# Designing a minibinder against a Clostridium universal stress protein

The binder covers a surface where an exposed beta strand runs between helices on its target, a predicted universal stress protein from Clostridium. The strand offers backbone groups for hydrogen bonding, and around it lie methionines, aromatic rings and several lysines.

Target sequence: MTKRKILIPVDGTDRSMHSLDWIKKLFEKDEIQVTLMNVVEMFMAKDTMIKDKMYRAQQISHRVLDKAEKELDGYEVEKYLTFGYADDKILKKAEQDKFDMIVMTRSTKTALDRMIGSVTSKIIKNANTLVAIIPE

Starting binder, 88 residues: SNEEKVDAALKKIKKNAKEAGEELNISDLLLAMKMEFGFGVSVDKLTKLQKYAEEKGLTEKELKKIIKELLDNPDNIEAIIEEILENQ

Computed backbone of the complex, before any changes:
């Protein structure tokens, strides 16, 4: 039996966690395998290579991924961490690993992303993979 | 070239650390390089690679070779890391 491969970008907001609730409603545990993906912003990485900031960024990412993993107890889950621009990294990961679906929220927490909706819009425009947008 | 990008990145990282009054061990350099080039990797494999680098006492030359290989083969990052870890 081949499980559907689902990519779920998470950023630690309540909104991004609502995607996990929908996954549990839509799919049984034996039907899917999930990759939870967190992208750490490039601005922080580019400004400094100061040791504390590097490890704090990694620690924050791990906590976001661990929290999301707990919401999917019983599902097959991989936690994935990268650094850079979210739209680029999500699209690349989806293509490289041949995901069946990307599940994401409509907006992010940042004022810039909310103003232009750039990450979600770029994913919709450029993905070769089914994209599901959670409105909440 | 990717070799030139790795050399430039390492020089930049060391300069920034020196200006901050910090010393970076090999595991710190690995994380800094990962952040600089934006490599994606599973949390489990990253943790194991950092531990491997510290325990084996990888040299900077060996680290640069690993990073260059990842840059040269972006579609195979997880497999390359797994091979490195299995040669333990």
């Amino acid at each position: 039996m081949t499980k559907r491969k689902i990519l779920i970008p998470v950023d630690g907001t309540d909104r991004s966690m609502h995607s996990l609730d929908w996954i549990k409603k839509l799919f049984e545990k034996d039907e899917i395998q999930v990759t939870l993906m967190n992208v750490v912003e490039m601005f922080m990485a580019k400004d400094t290579m100061i040791k504390d900031k590097m490890y704090r960024a990694q620690q924050i990412s791990h906590r976001v991924l661990d929290k999301a993993e707990k919401e999917l107890d019983g599902y097959e889950v991989e936690k994935y961490l990268t650094f850079g621009y979210a739209d680029d990294k999500i699209l690349k990961k989806a293509e490289q690993d041949k995901f069946d679906m990307i599940v994401m929220t409509r907006s992010t927490k940042t004022a810039l992303d909310r103003m232009i909706g750039s990450v979600t819009s770029k994913i919709i425009k450029n993905a070769n993979t089914l994209v599901a947008i959670i409105p909440e | 070239s990717n070799e030139e990008k790795v050399d430039a990145a390492l020089k930049k990282i060391k300069k920034n650390a020196k200006e901050a009054g910090e010393e970076l061990n090999i595991s710190d350099l690995l994380l800094a390089m990962k952040m600089e080039f934006g490599f994606g990797v599973s949390v489990d494999k990253l943790t194991k690679l950092q531990k491997y680098a510290e325990e084996k006492g990888l040299t900077e030359k060996e680290l640069k070779k690993i990073i260059k290989e990842l840059l040269d083969n972006p579609d195979n990052i997880e497999a390359i890391i797994e091979e490195i870890l299995e040669n333990q």

Every gain, loss or lack of change described here is a computed estimate, as are the structures; none is measured. Mutations always belong to the binder, and target residues are labelled as such. Each mutant is made from and compared with the working design, the best sequence up to that point.

1. N16A+G40I is predicted to boost binding greatly. In a binder loop, G40 offers only backbone hydrogen bonds to target Y80 and T82. I40 instead nestles among target M37, Y80, T82, K89, K92 and K93, where the lysines' long carbon chains can help enclose a hydrophobic group. In helix 1, A16 meets target M49, whereas N16 has no steady partner. Added nonpolar burial probably outweighs the lost backbone bonds, though neither mutation can take sole credit. This becomes the working design.

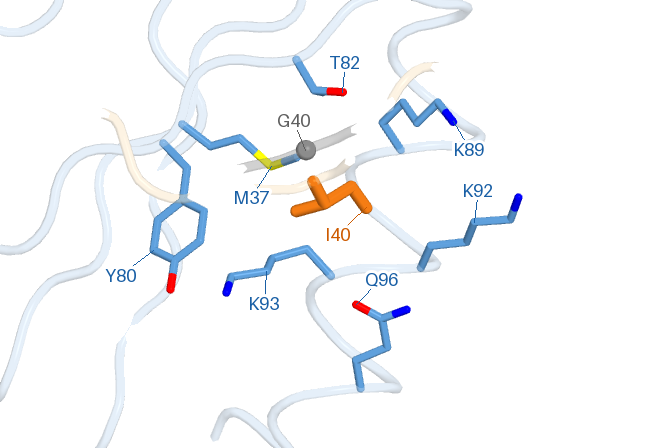
G40I among target M37, Y80, T82, K89, K92 and K93, with the old side chain gray, the new one orange and target residues blue. Throughout, dashed lines are the polar contacts of just the one model drawn; the text follows the consensus of the predictions, so the two can differ.

2. A16L+E22T+A32V ranks far worse and is set aside. In the working design, A16 touches target M49, A32 in helix 2 touches target M54, and loop residue E22 hydrogen-bonds to the backbone of target K51. Enlarging the alanines may crowd those methionines, and threonine may fall short of the bond, but the mutant cannot be placed reliably enough to check.

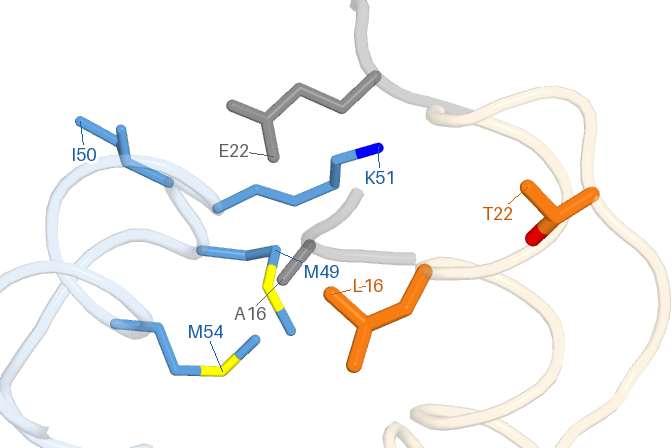
A16L and E22T overlaid on the earlier pose, near target M49, I50, K51 and M54.

3. A8K+I40P is predicted to be very harmful and is dropped. Position 8, in helix 1, has no steady target contact with either residue. P40 keeps only target Y80 from the isoleucine's pocket, and binder G38 loses its backbone bonds to target T82 and K89. Proline is the likelier cause, since its ring fills less space and restricts the loop's shape.

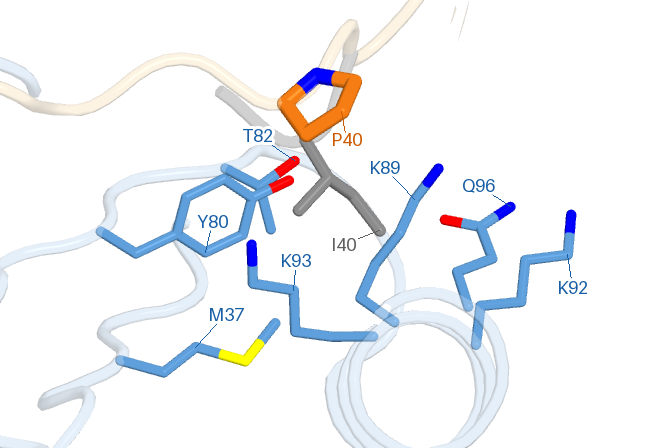
I40P beside target M37, Y80, T82, K89, K92 and K93.

4. M35F+V41D is much less likely to bind, by the model, and is not kept. M35, in helix 2, lies among target M42, F43, M44, M54 and F83, while loop residue V41 grazes target Y80 and L81. No trustworthy complex emerges. A rigid ring may fit that cluster less well than flexible methionine, and aspartate may be costly to shield from water.

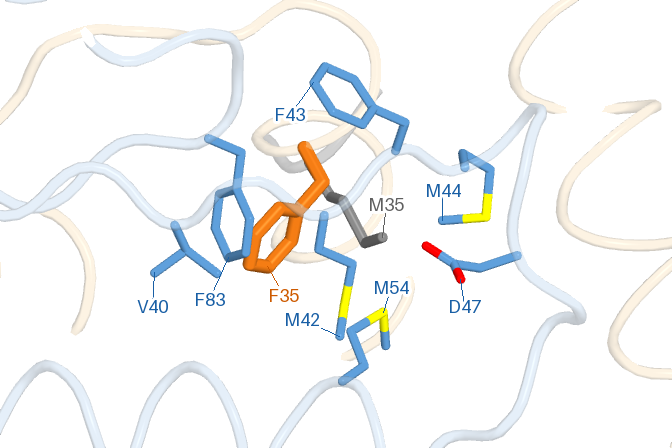
M35F superimposed on the earlier pose, with target M42, F43, M44, M54 and F83.

5. E36R+F37R is predicted to diminish binding sharply. Both sit in helix 2, where E36 rests against target M44 and F37 brushes target K89. The mutant's placement is uncertain. Extra positive charge near that lysine could be repulsive, and removing phenylalanine might also weaken the binder's own fold. The working design stays.

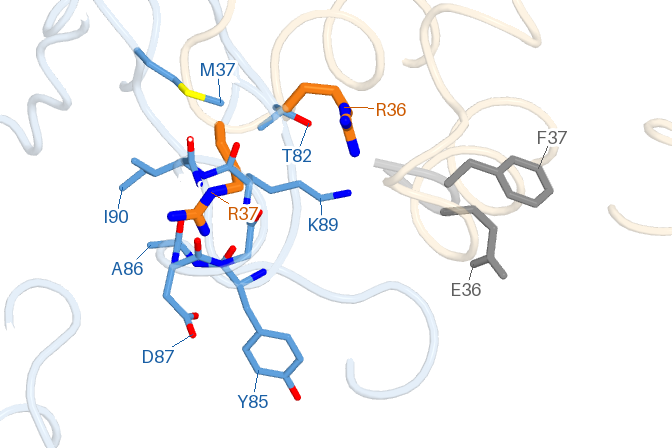
E36R and F37R on the earlier pose, near target T82, Y85, D88 and K89.

6. E22I+L31F also ranks far worse and is discarded. L31, in helix 2, fits between target M54, Y55, Q58 and F83, where phenylalanine may be too bulky. Isoleucine cannot supply the side-chain hydrogen bond from E22 to target K51. Without a dependable structure, either explanation remains open.

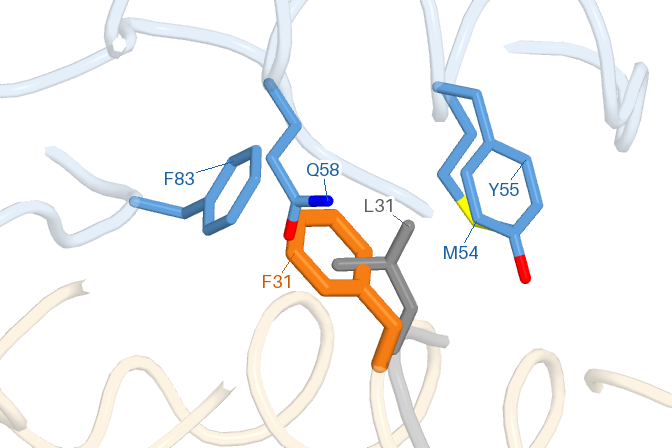
L31F overlaid on the earlier pose, among target M54, Y55, Q58 and F83.

7. D28H+K34N+V41M is predicted to bind better and becomes the working design. In helix 2, H28 still touches target K51 and Y55 but gives up aspartate's salt bridge and hydrogen bonds. N34 loses lysine's bond to the backbone of target L81, and M41, like valine, only skims the strand. Binder Q50 gains a hydrogen bond to target Q58, but the contacts do not readily explain the improvement.

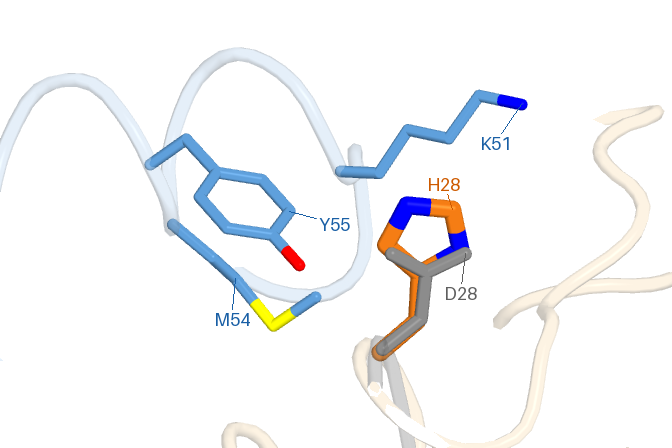
D28H next to target K51, M54 and Y55.

8. E23Q+H28D is predicted to be helpful, and both mutations are carried forward. Loop position 23 bonds to target K51 through its backbone either way. Returning to D28 restores the salt bridge with target K51 and a hydrogen bond to target Y55, plausibly accounting for the gain. A favorable combination, like the previous one, can therefore contain a mutation that may not be helping.

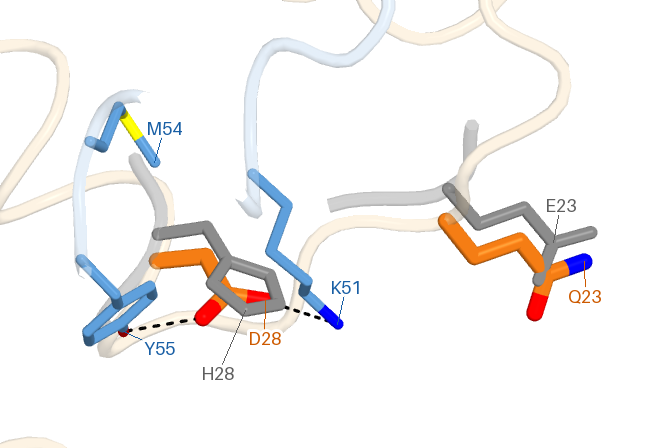
H28D and E23Q with target K51, M54 and Y55.

9. With E22K+M41F+E78L, predicted binding is far worse, so the working design stands. Beforehand, E22 bonds to target K51, M41 pairs its backbone with target L81, and E78 in helix 5 leans on target Y80. The new contacts cannot be read with confidence. Placing lysine beside target K51 suggests charge repulsion, although the other mutations may contribute.

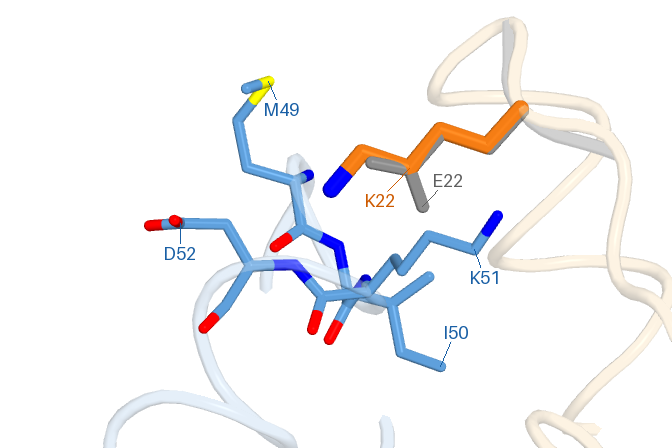
E22K on the earlier pose, beside target M49, I50, K51 and D52.

10. F39W+I40V+E78A is predicted to be strongly harmful and is left behind. In the loop, W39 preserves the backbone bond to target T82. The shorter V40 no longer reaches target K89 and K92, and A78 loses target Y80. Thinner packing is a reasonable inference, though tryptophan's bulk could carry its own cost.

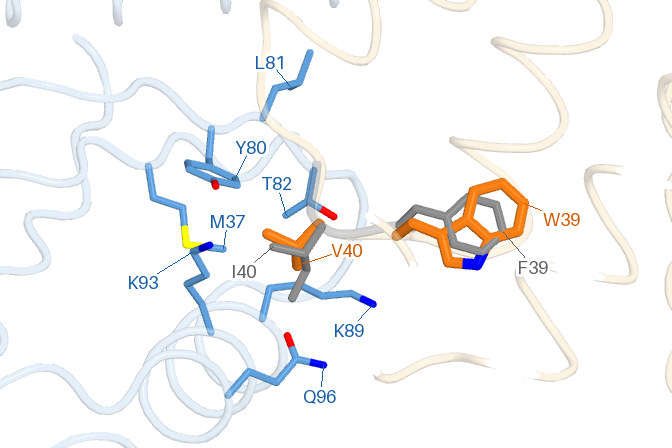
I40V and F39W near target M37, Y80, T82, K89 and K93.

11. The model makes E22I+Q50F much less likely to bind, and it is not adopted. E22 hydrogen-bonds to the backbone of target K51, and Q50, in helix 3, to target Q58. Neither hydrophobic replacement can make such a side-chain bond, which may be why no convincing arrangement is found.

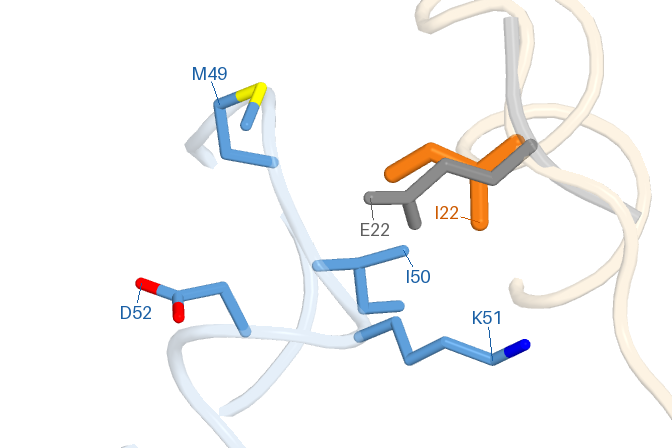
E22I superimposed on the earlier pose, by target M49, I50, K51 and D52.

12. F39N+L46F ranks far worse and is rejected. F39 bonds to target T82 through its backbone, and L46 in helix 3 only grazes target Q58 and L81. These contacts explain little, and the mutant has no reliable placement. Both original side chains might help hold the binder itself in shape.

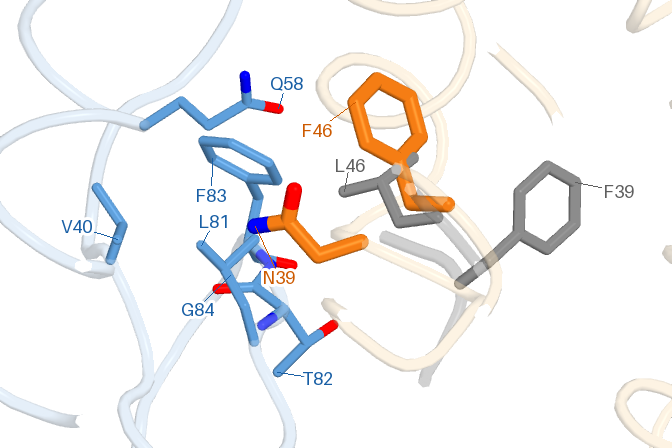
F39N and L46F on the earlier pose, near target Q58, L81, T82 and F83.

13. D28M+E36W is predicted to diminish binding greatly and is not retained. The binder shifts: M28 meets target W22 instead of target K51 and Y55, while position 36 moves from the fringe of target M44 to target L26. Binder L31 and M35 also lose some packing. Removing the salt bridge and adding hydrophobic bulk may favor a different register, so new contacts need not mean progress.

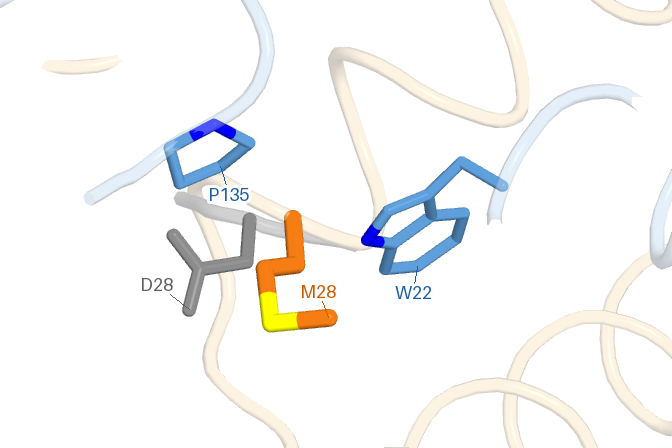
D28M with the old binder overlaid on the new pose, near target W22 and P135.

14. G38M+M41I is predicted to bind worse, leaving the working design unchanged. Both loop positions keep their backbone bonds, and M38 adds packing against target F43 and F83. Binder V43 gains target L81, while binder L31 loses target F83. The contacts give no clear cause; perhaps the loop needs a backbone shape that glycine adopts more easily.

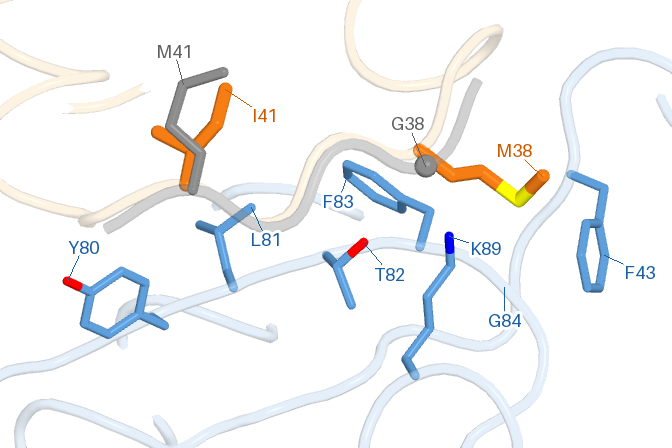
G38M and M41I alongside target F43, L81, T82, F83 and K89.

15. E22L+S42I is predicted to be very harmful and is passed over. Leucine removes the group that bonds E22 to target K51, and isoleucine puts a branched side chain where the small loop residue S42 meets target Y80. A lost bond or crowding could be responsible, but the modelled complex is too uncertain to tell.

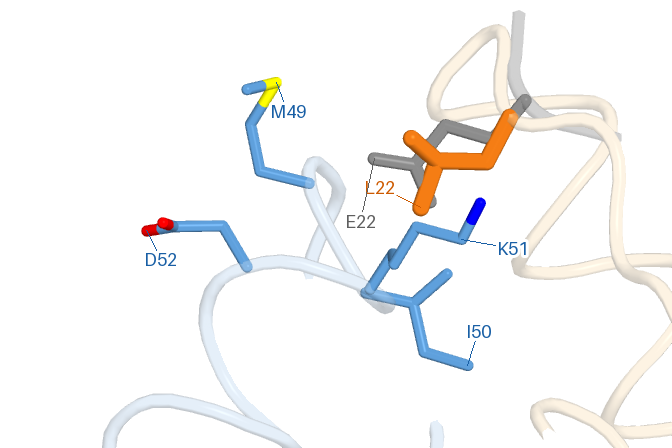
E22L overlaid on the earlier pose, with target M49, I50, K51 and D52.

16. N34F+M41V ranks better, and both mutations are kept. F34, like asparagine, makes only glancing contact with target F83, and V41 maintains the backbone pairing with target L81. Binder L46 now settles against target L81, while binder L31, M35 and I40 lose target F83, M44 and Y80, respectively. These exchanges leave the gain unexplained, although valine's preference for extended backbones may help.

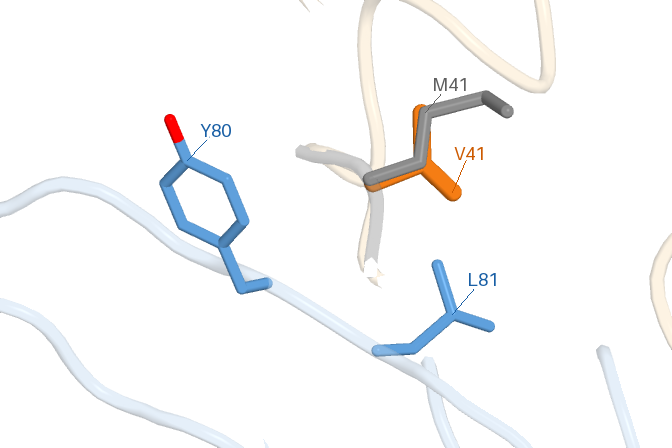
M41V beside target Y80 and L81.

Mutant 16 is the best design overall and is predicted to bind far better than the start. Its net changes are N16A+E23Q+K34F+G40I.

Final binder sequence: SNEEKVDAALKKIKKAAKEAGEQLNISDLLLAMFMEFGFIVSVDKLTKLQKYAEEKGLTEKELKKIIKELLDNPDNIEAIIEEILENQ

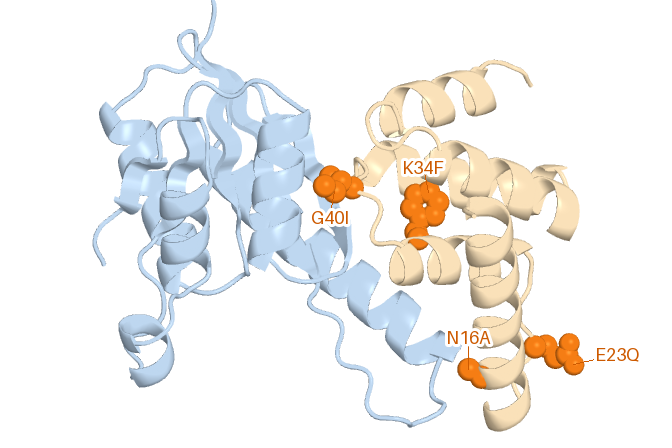
The whole final complex, with the target pale blue, the binder pale orange and side chains that differ from the start as orange spheres.

The predictions favor a binder that combines backbone pairing with closely fitted side chains. Binder G38, F39, V41 and V43 make backbone hydrogen bonds along target K79, L81 and T82. Position 40 fares best as isoleucine, a hydrophobe long enough to reach target M37 and the lysines at target positions 89, 92 and 93. In helix 2, leucine at 31, a small alanine at 32 and flexible methionine at 35 cover the patch around target M54, Y55 and F83.

Polar side chains complete the favored interface: acidic E22 and D28 at target K51, and Q50 at target Q58. The predictions argue against replacing E22, shortening I40 or making it proline, enlarging G38 or the snug helix 2 residues, and adding positive charge near the target's lysines. Because every mutant combines several mutations, these preferences remain inferences about each position.